Client: The target is the minor capsid protein from Bacillaceae: MVSIIDLVNYMKQEQVGGTIFPLSFPVNSPDACSTVNFVSGTPTRGGVGKVYLQVMTRDVHPAKAEKSSNDIRSFLEKRTDFLLSDIQVIMVECQNFAPLYLGTDENNRHLFTLNYTLTMGV

The starting nanobody is: QVQLQESGGGLVQPGGSLRLSCAASGFISINAVESWVRQAPGEGREWVSSIYVAFDLKYYADSVKGRFTIARDNVKNTLYLLMDSLKSDDTAVYYCARSDLITLLVSWGQGTQVTVSS

Co-folded model of the target and the binder:
Amino acid sequence: MVSIIDLVNYMKQEQVGGTIFPLSFPVNSPDACSTVNFVSGTPTRGGVGKVYLQVMTRDVHPAKAEKSSNDIRSFLEKRTDFLLSDIQVIMVECQNFAPLYLGTDENNRHLFTLNYTLTMGV
Amino acid sequence: QVQLQESGGGLVQPGGSLRLSCAASGFISINAVESWVRQAPGEGREWVSSIYVAFDLKYYADSVKGRFTIARDNVKNTLYLLMDSLKSDDTAVYYCARSDLITLLVSWGQGTQVTVSS
């Protein structure tokens, strides 16, 4: 099965946005950073499965958080031929037209999210 | 309720090494992020390092990369910070913290003083 750790390591190699954490932000983590989380998926059908990915970006400056979201989108949308956890990623499709603003956290940092469908060859 | 206790701080010369420990007691699950955070005199808290316990996934602030190592003994439920090549800028009270990934509750230790002085 695909691992969130393998995605985090893949994205770190490309230096996209700030630091990428899996799941949740650590306490006192940098203001400008992002999380990734696999939020659901579908069973394999005809050698193909789907995994749903949420990417959340954060910054004290809302324009920078939005830019980080779009930078990660540009990176992910260009990838159609790579491996995660030894599984072929056939296609990555962003489910949103633009980054969705979620407001601020308790420290007045701005949050944006984009959701993706990863089509996996199994 | 999780309780955290730091130890291992002290006075060290520049270039020296220390190992900090953070012993956890109470109900301890692997669904947590454990962190080291430091506070120098007159400054706010600065994140140092974190470990996602279930994944053994480690992160470091740029100011400590290559010099500090975070590690965990899962049998003893003890978090470590191995600090090498210490600089005067590393002088601070070091706190451990534990964030539950499900409840998002945070527990903090009382801190241990590290002083790097020539």

Consultant: All the structures and binding outcomes here come from computation, not measurement.

Client: What does F55Y do?

Consultant: It comes out ahead in the prediction and becomes the parent sequence. In the binder's CDR2, Phe55 lies against the target's Ile4, Ile5 and Leu23, while Tyr55 keeps only Ile5. The added hydroxyl may suit a partly exposed position, but the contacts don't explain the gain.

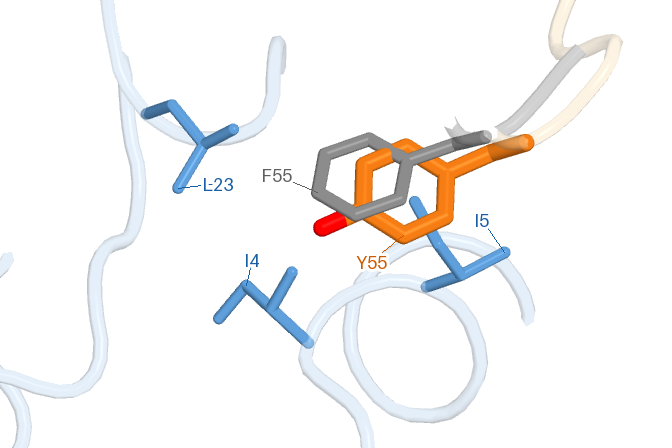
F55Y beside target Ile4, Ile5 and Leu23, with the old side chain in gray, the new one in orange and target residues in blue. The close-ups each come from a single predicted structure, whose polar contacts are dashed; the text goes by what most predictions agree on, which may be fewer bonds.

Client: What about V33F/Y59L on top of that?

Consultant: The modelled interaction gets much weaker. In the parent sequence, Val33 in CDR1 rests on target Pro26, and Tyr59 in CDR2 covers target Thr19 through Pro22, hydrogen bonding to the Ile20 backbone. The mutant has no reliable placement. Crowding by phenylalanine or loss of the tyrosine could each be responsible.

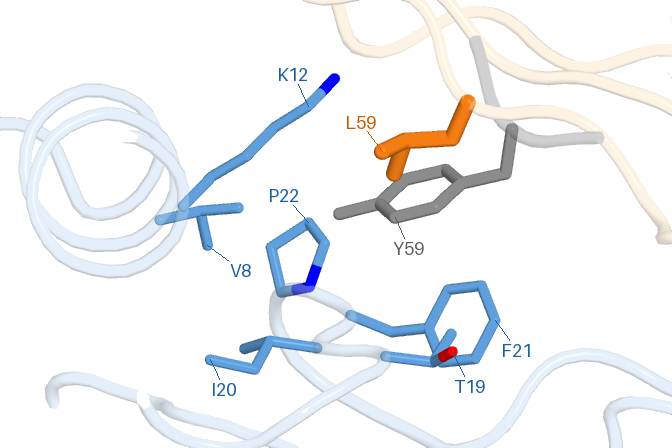
Y59L with target Val8, Lys12 and Thr19 through Pro22.

Client: And Y55A/Y59F?

Consultant: That pair falls far behind in the prediction, and its binding position is uncertain. Alanine removes the ring that meets target Ile5, and phenylalanine lacks the hydroxyl that bonds to the backbone of target Ile20. Because they change together, neither can take the blame alone.

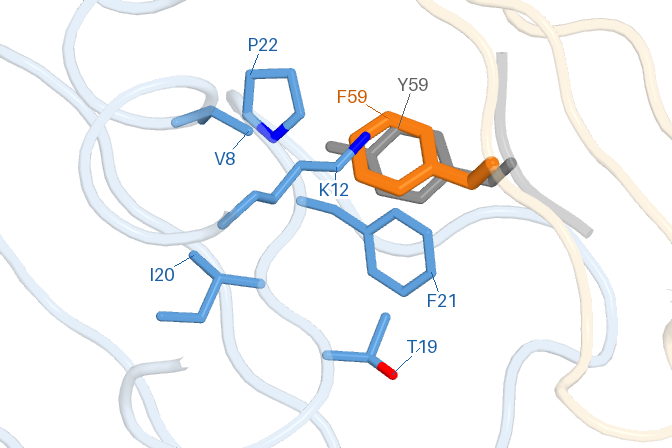
Y59F with target Val8, Lys12 and Thr19 through Pro22.

Client: How does Y52F fare?

Consultant: It is expected to hurt. Tyr52 in CDR2 nestles against target Phe21, Pro22 and Pro26 and hydrogen bonds to the backbone of Pro22 and Ser24. Phenylalanine keeps the packing but loses those bonds, which suggests that the hydroxyl itself matters.

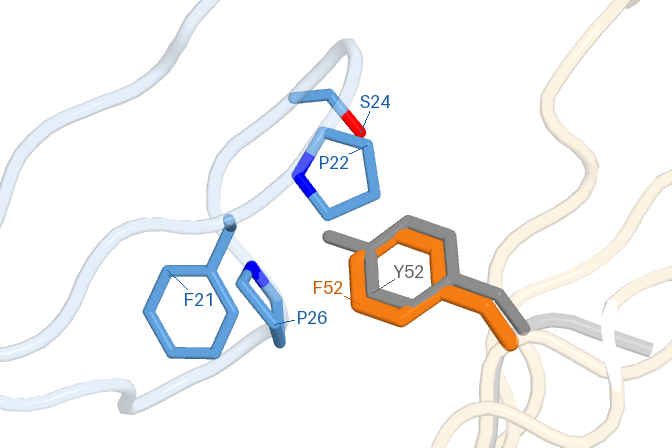
Y52F among target Phe21, Pro22, Ser24 and Pro26.

Client: What happens with S35R/Y52W?

Consultant: It is computed to be very unfavorable. Ser35 in CDR1 only grazes target Pro26 and Val27, and arginine puts a long, charged side chain there. Tryptophan replaces the binder's Tyr52 with a larger ring system and no hydroxyl. Either might disrupt the fit, but the mutant gives no dependable structure to show which.

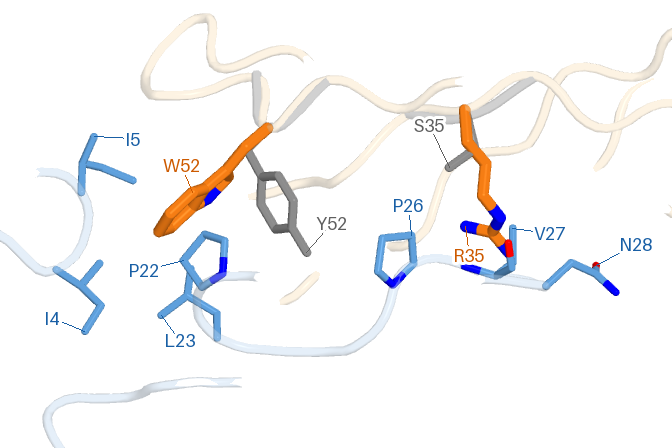
S35R/Y52W laid onto the parent sequence's pose, with target Ile4, Ile5, Pro22, Leu23, Pro26, Val27 and Asn28.

Client: What about S99Q?

Consultant: The modelled interaction gets stronger, so this mutation joins F55Y in the parent sequence. Ser99 in CDR3 hardly reaches target Val27, whereas Gln99 hydrogen bonds to the backbone of target Phe25 and Val27. The longer side chain apparently bridges the gap, and its amide can both donate and accept hydrogen bonds, a good match for the exposed backbone of a loop.

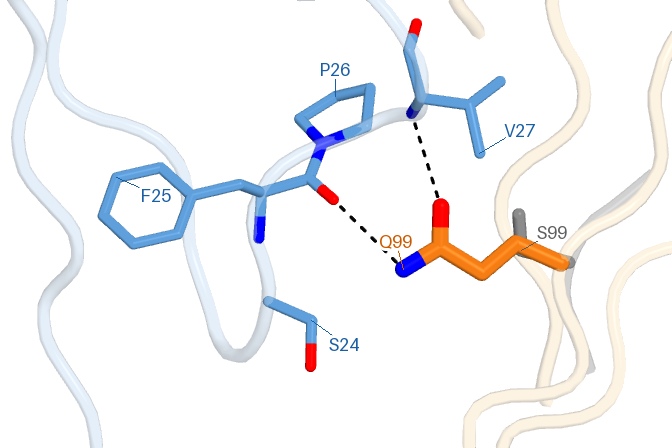
S99Q alongside target Ser24, Phe25, Pro26 and Val27.

Client: How does Y52A compare?

Consultant: It comes out far behind in the prediction, with no convincing bound arrangement. A methyl group can replace neither the ring against target Phe21, Pro22 and Pro26 nor the hydroxyl that bonds to the target's backbone. That fits a larger loss than with phenylalanine, which retains the ring.

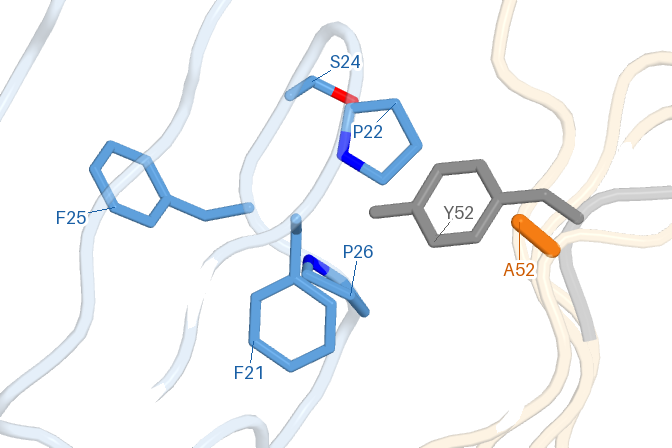
Y52A with target Phe21, Pro22, Ser24, Phe25 and Pro26.

Client: And Y59W?

Consultant: This is expected to hurt a great deal. The binder's Tyr59 lies along the target's short strand and bonds to the Ile20 backbone, while the mutant cannot be placed with confidence. Tryptophan is also aromatic, but it is wider and its hydrogen bond donor sits elsewhere, so the site probably depends on tyrosine's particular geometry.

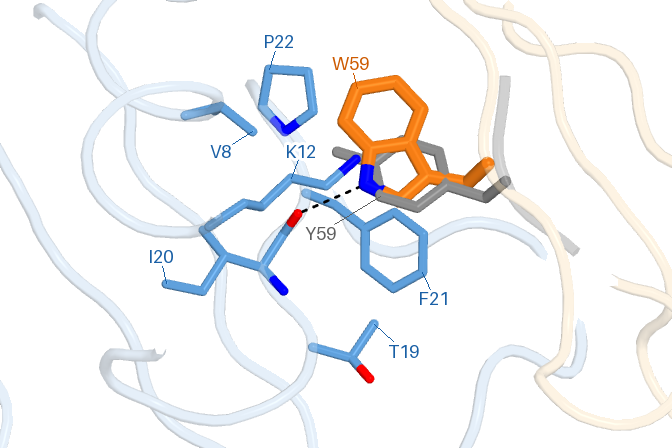
Y59W with target Val8, Lys12 and Thr19 through Pro22.

Client: What does V106M do?

Consultant: The modelled interaction gets weaker. Both valine and methionine at this CDR3 position touch target Val27, and the binder's Gln99 even gains contact with target Pro26, so the contacts don't account for the loss. A flexible methionine may cost more to hold still than a compact valine.

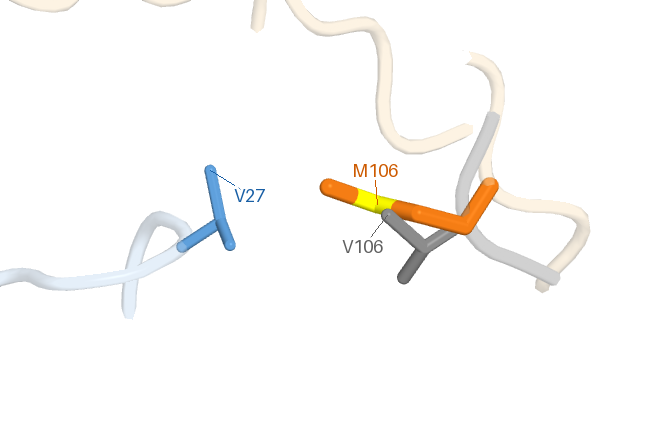
V106M next to target Val27.

Client: How about Y55E?

Consultant: It is computed to be unfavorable. In the current parent sequence, Tyr55 leans on target Ile5 and Leu23, and glutamate retains only Ile5. A charged carboxylate is probably a poorer partner than an aromatic ring for these hydrophobic side chains.

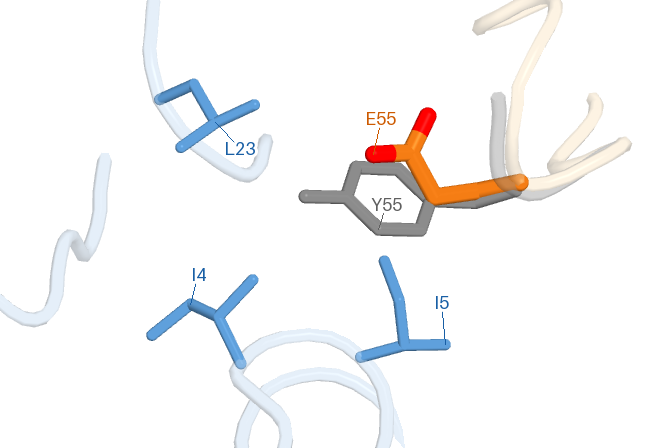
Y55E beside target Ile4, Ile5 and Leu23.

Client: What comes of A54S/L104Q?

Consultant: The pair is expected to help, and both mutations enter the parent sequence. Position 54 in CDR2 makes no consistent target contact as alanine or serine. Leu104 in CDR3 makes none either, but Gln104 hydrogen bonds to target Ser24, and the binder's Tyr55 picks up target Ile4. The new bond is a plausible cause, though neither mutation is assessed alone.

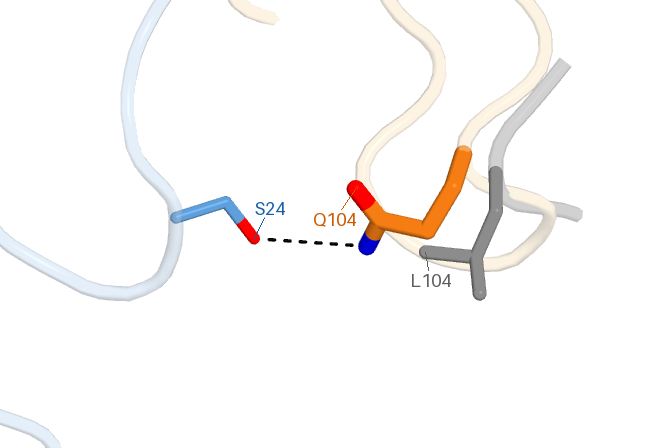
L104Q near target Ser24.

Client: And Q99L/L101I?

Consultant: The modelled interaction becomes far weaker. In CDR3, Ile101 settles against target Leu23, where Leu101 only brushes Leu23 and Ser24. Meanwhile, the binder's Leu99 merely skims target Ser24, Phe25 and Val27, with no amide to bond to their backbone. Losing those bonds probably outweighs any added packing, although the pair doesn't separate the effects.

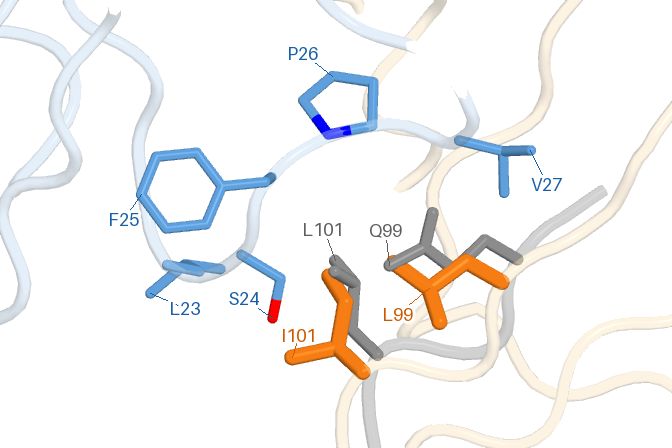
Q99L/L101I with target Leu23 through Val27.

Client: What about Y52W/Y59W?

Consultant: This mutant lands far behind in the prediction and has no trustworthy pose. Both binder tyrosines fit around target Phe21 and Pro22 while bonding to nearby backbone, and bulkier rings seem unable to reproduce that. Y59W is already very unfavorable alone, and the second tryptophan doesn't rescue it.

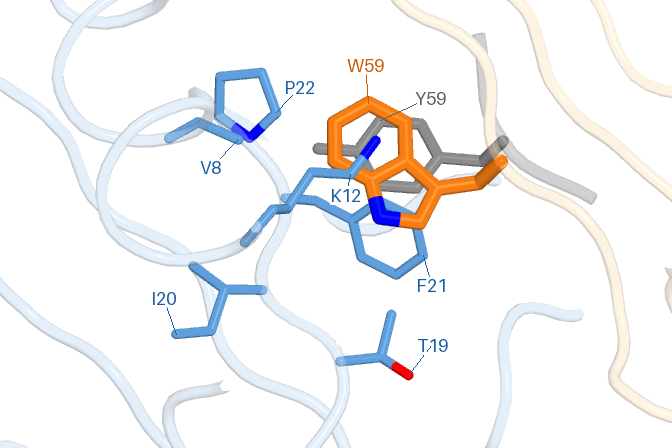
Y59W with target Val8, Lys12 and Thr19 through Pro22.

Client: How does L101Q do?

Consultant: It is expected to hurt. The binder's Gln101 forms a hydrogen bond to target Ser24, replacing leucine's faint contact with Leu23 and Ser24, but the binder's Gln104 loses its own bond to that serine. The glutamines may compete for the same partner, so the new bond is a trade rather than an addition.

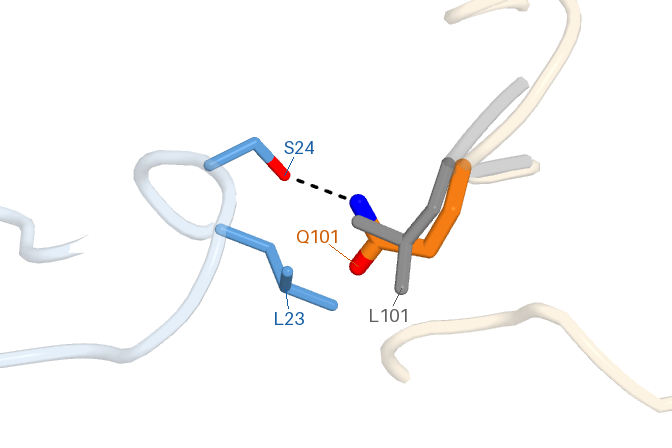
L101Q beside target Leu23 and Ser24.

Client: What is the result for Y52H?

Consultant: It is computed to be strongly unfavorable, leaving the binder without a well-defined position. Histidine is aromatic and can hydrogen bond, but it is shorter and more polar than tyrosine. It probably cannot cover target Phe21, Pro22 and Pro26 while reaching the backbone of Pro22 and Ser24.

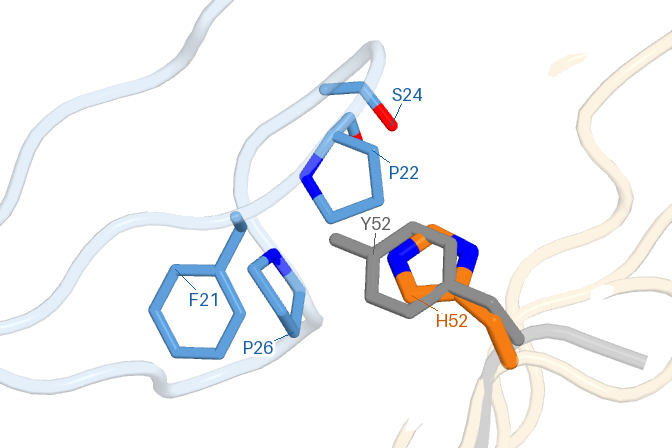
Y52H among target Phe21, Pro22, Ser24 and Pro26.

Client: And Q99V?

Consultant: The modelled interaction weakens sharply, and no reliable complex emerges. Valine is short, branched and nonpolar, so its side chain cannot make glutamine's bonds to the backbone of target Phe25 and Val27. Together with the serine and leucine results, this suggests that the position needs both reach and polarity.

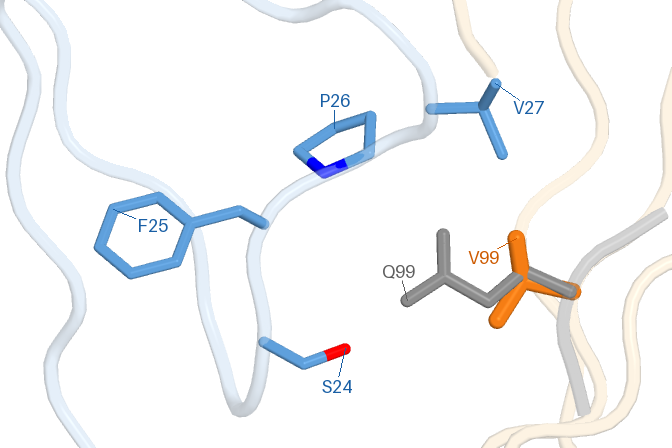
Q99V alongside target Ser24, Phe25, Pro26 and Val27.

Client: What happens with V33Q?

Consultant: It comes out far behind in the prediction. The binder's Gln33 keeps valine's contact with target Pro26 and adds a hydrogen bond to the backbone of target Ser24. However, the binder's Tyr52 loses its packing against target Phe21 and Pro26, and its Tyr55 loses target Ile4. The longer side chain appears to gain its bond by unsettling CDR2.

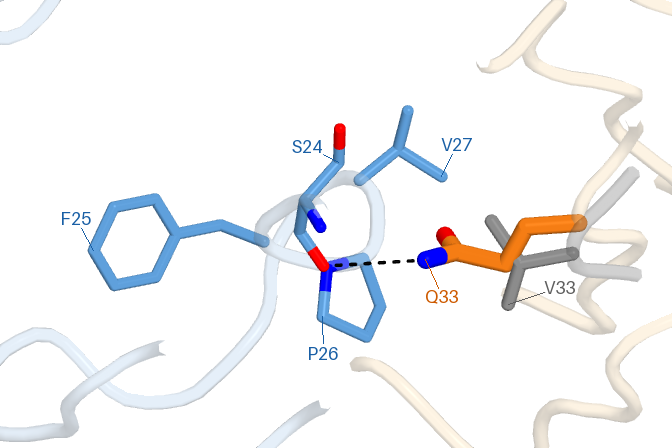
V33Q with target Ser24, Phe25, Pro26 and Val27.

Client: How about Y52V?

Consultant: That is expected to hurt severely, and where the mutant would sit is unclear. Valine is hydrophobic, but it lacks both the broad ring that meets target Phe21, Pro22 and Pro26 and the hydroxyl that reaches the backbone. Hydrophobicity alone seems insufficient here.

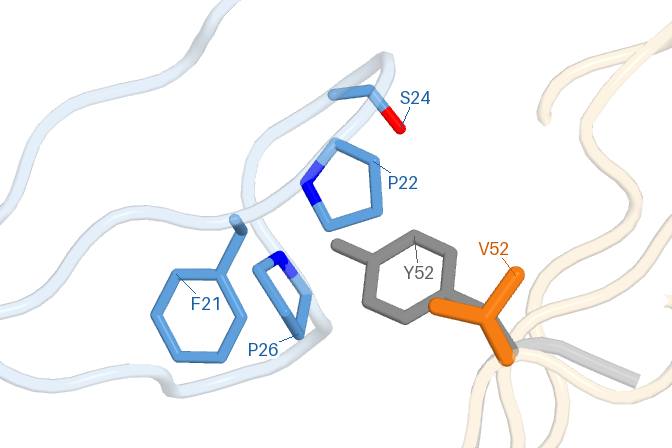
Y52V among target Phe21, Pro22, Ser24 and Pro26.

Client: Which design is best overall?

Consultant: The one carrying A54S/F55Y/S99Q/L104Q, which comes out far ahead of the starting nanobody in the prediction. Confidence in its modelled interface is moderate.

Its sequence is: QVQLQESGGGLVQPGGSLRLSCAASGFISINAVESWVRQAPGEGREWVSSIYVSYDLKYYADSVKGRFTIARDNVKNTLYLLMDSLKSDDTAVYYCARQDLITQLVSWGQGTQVTVSS

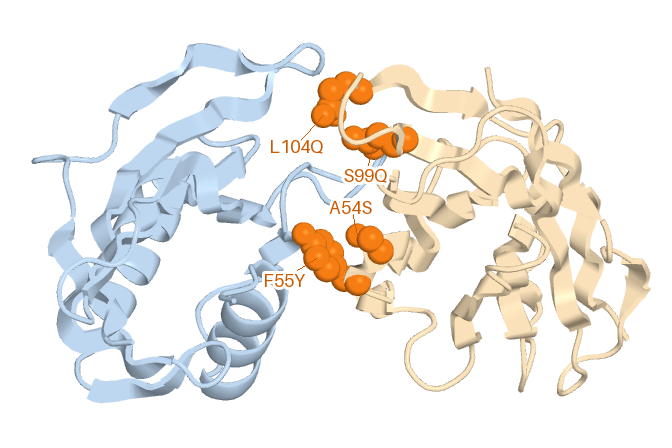
The whole final complex, with the target in pale blue, the binder in pale orange and the side chains that differ from the start as orange spheres.

Client: So what does this target want from a binder?

Consultant: The predictions favor a binder that packs around the target's Phe21, Pro22 and Pro26 while hydrogen bonding to the backbone between Ile20 and Val27. The binder's Tyr52 and Tyr59 each supply both packing and bonding, and every mutant that replaces either falls behind. In CDR3, position 99 favors a long, polar side chain such as glutamine. Gln104, introduced with Ser54, offers a further bond to target Ser24.

Around that core, the predictions favor tyrosine at binder position 55, against target Ile4, Ile5 and Leu23, and compact valines at binder positions 33 and 106, against target Pro26 and Val27 respectively. The binder's Ser50 and Leu57 and its framework residues Val37, Trp47 and Trp108 also line the interface, though no mutant probes them.

The predictions argue against enlarging or shrinking the central tyrosines, removing their hydroxyls, making position 99 hydrophobic, or putting a negative charge at 55. They also disfavor new hydrogen bonds that come at the expense of existing contacts, as with glutamine at binder position 33 or 101.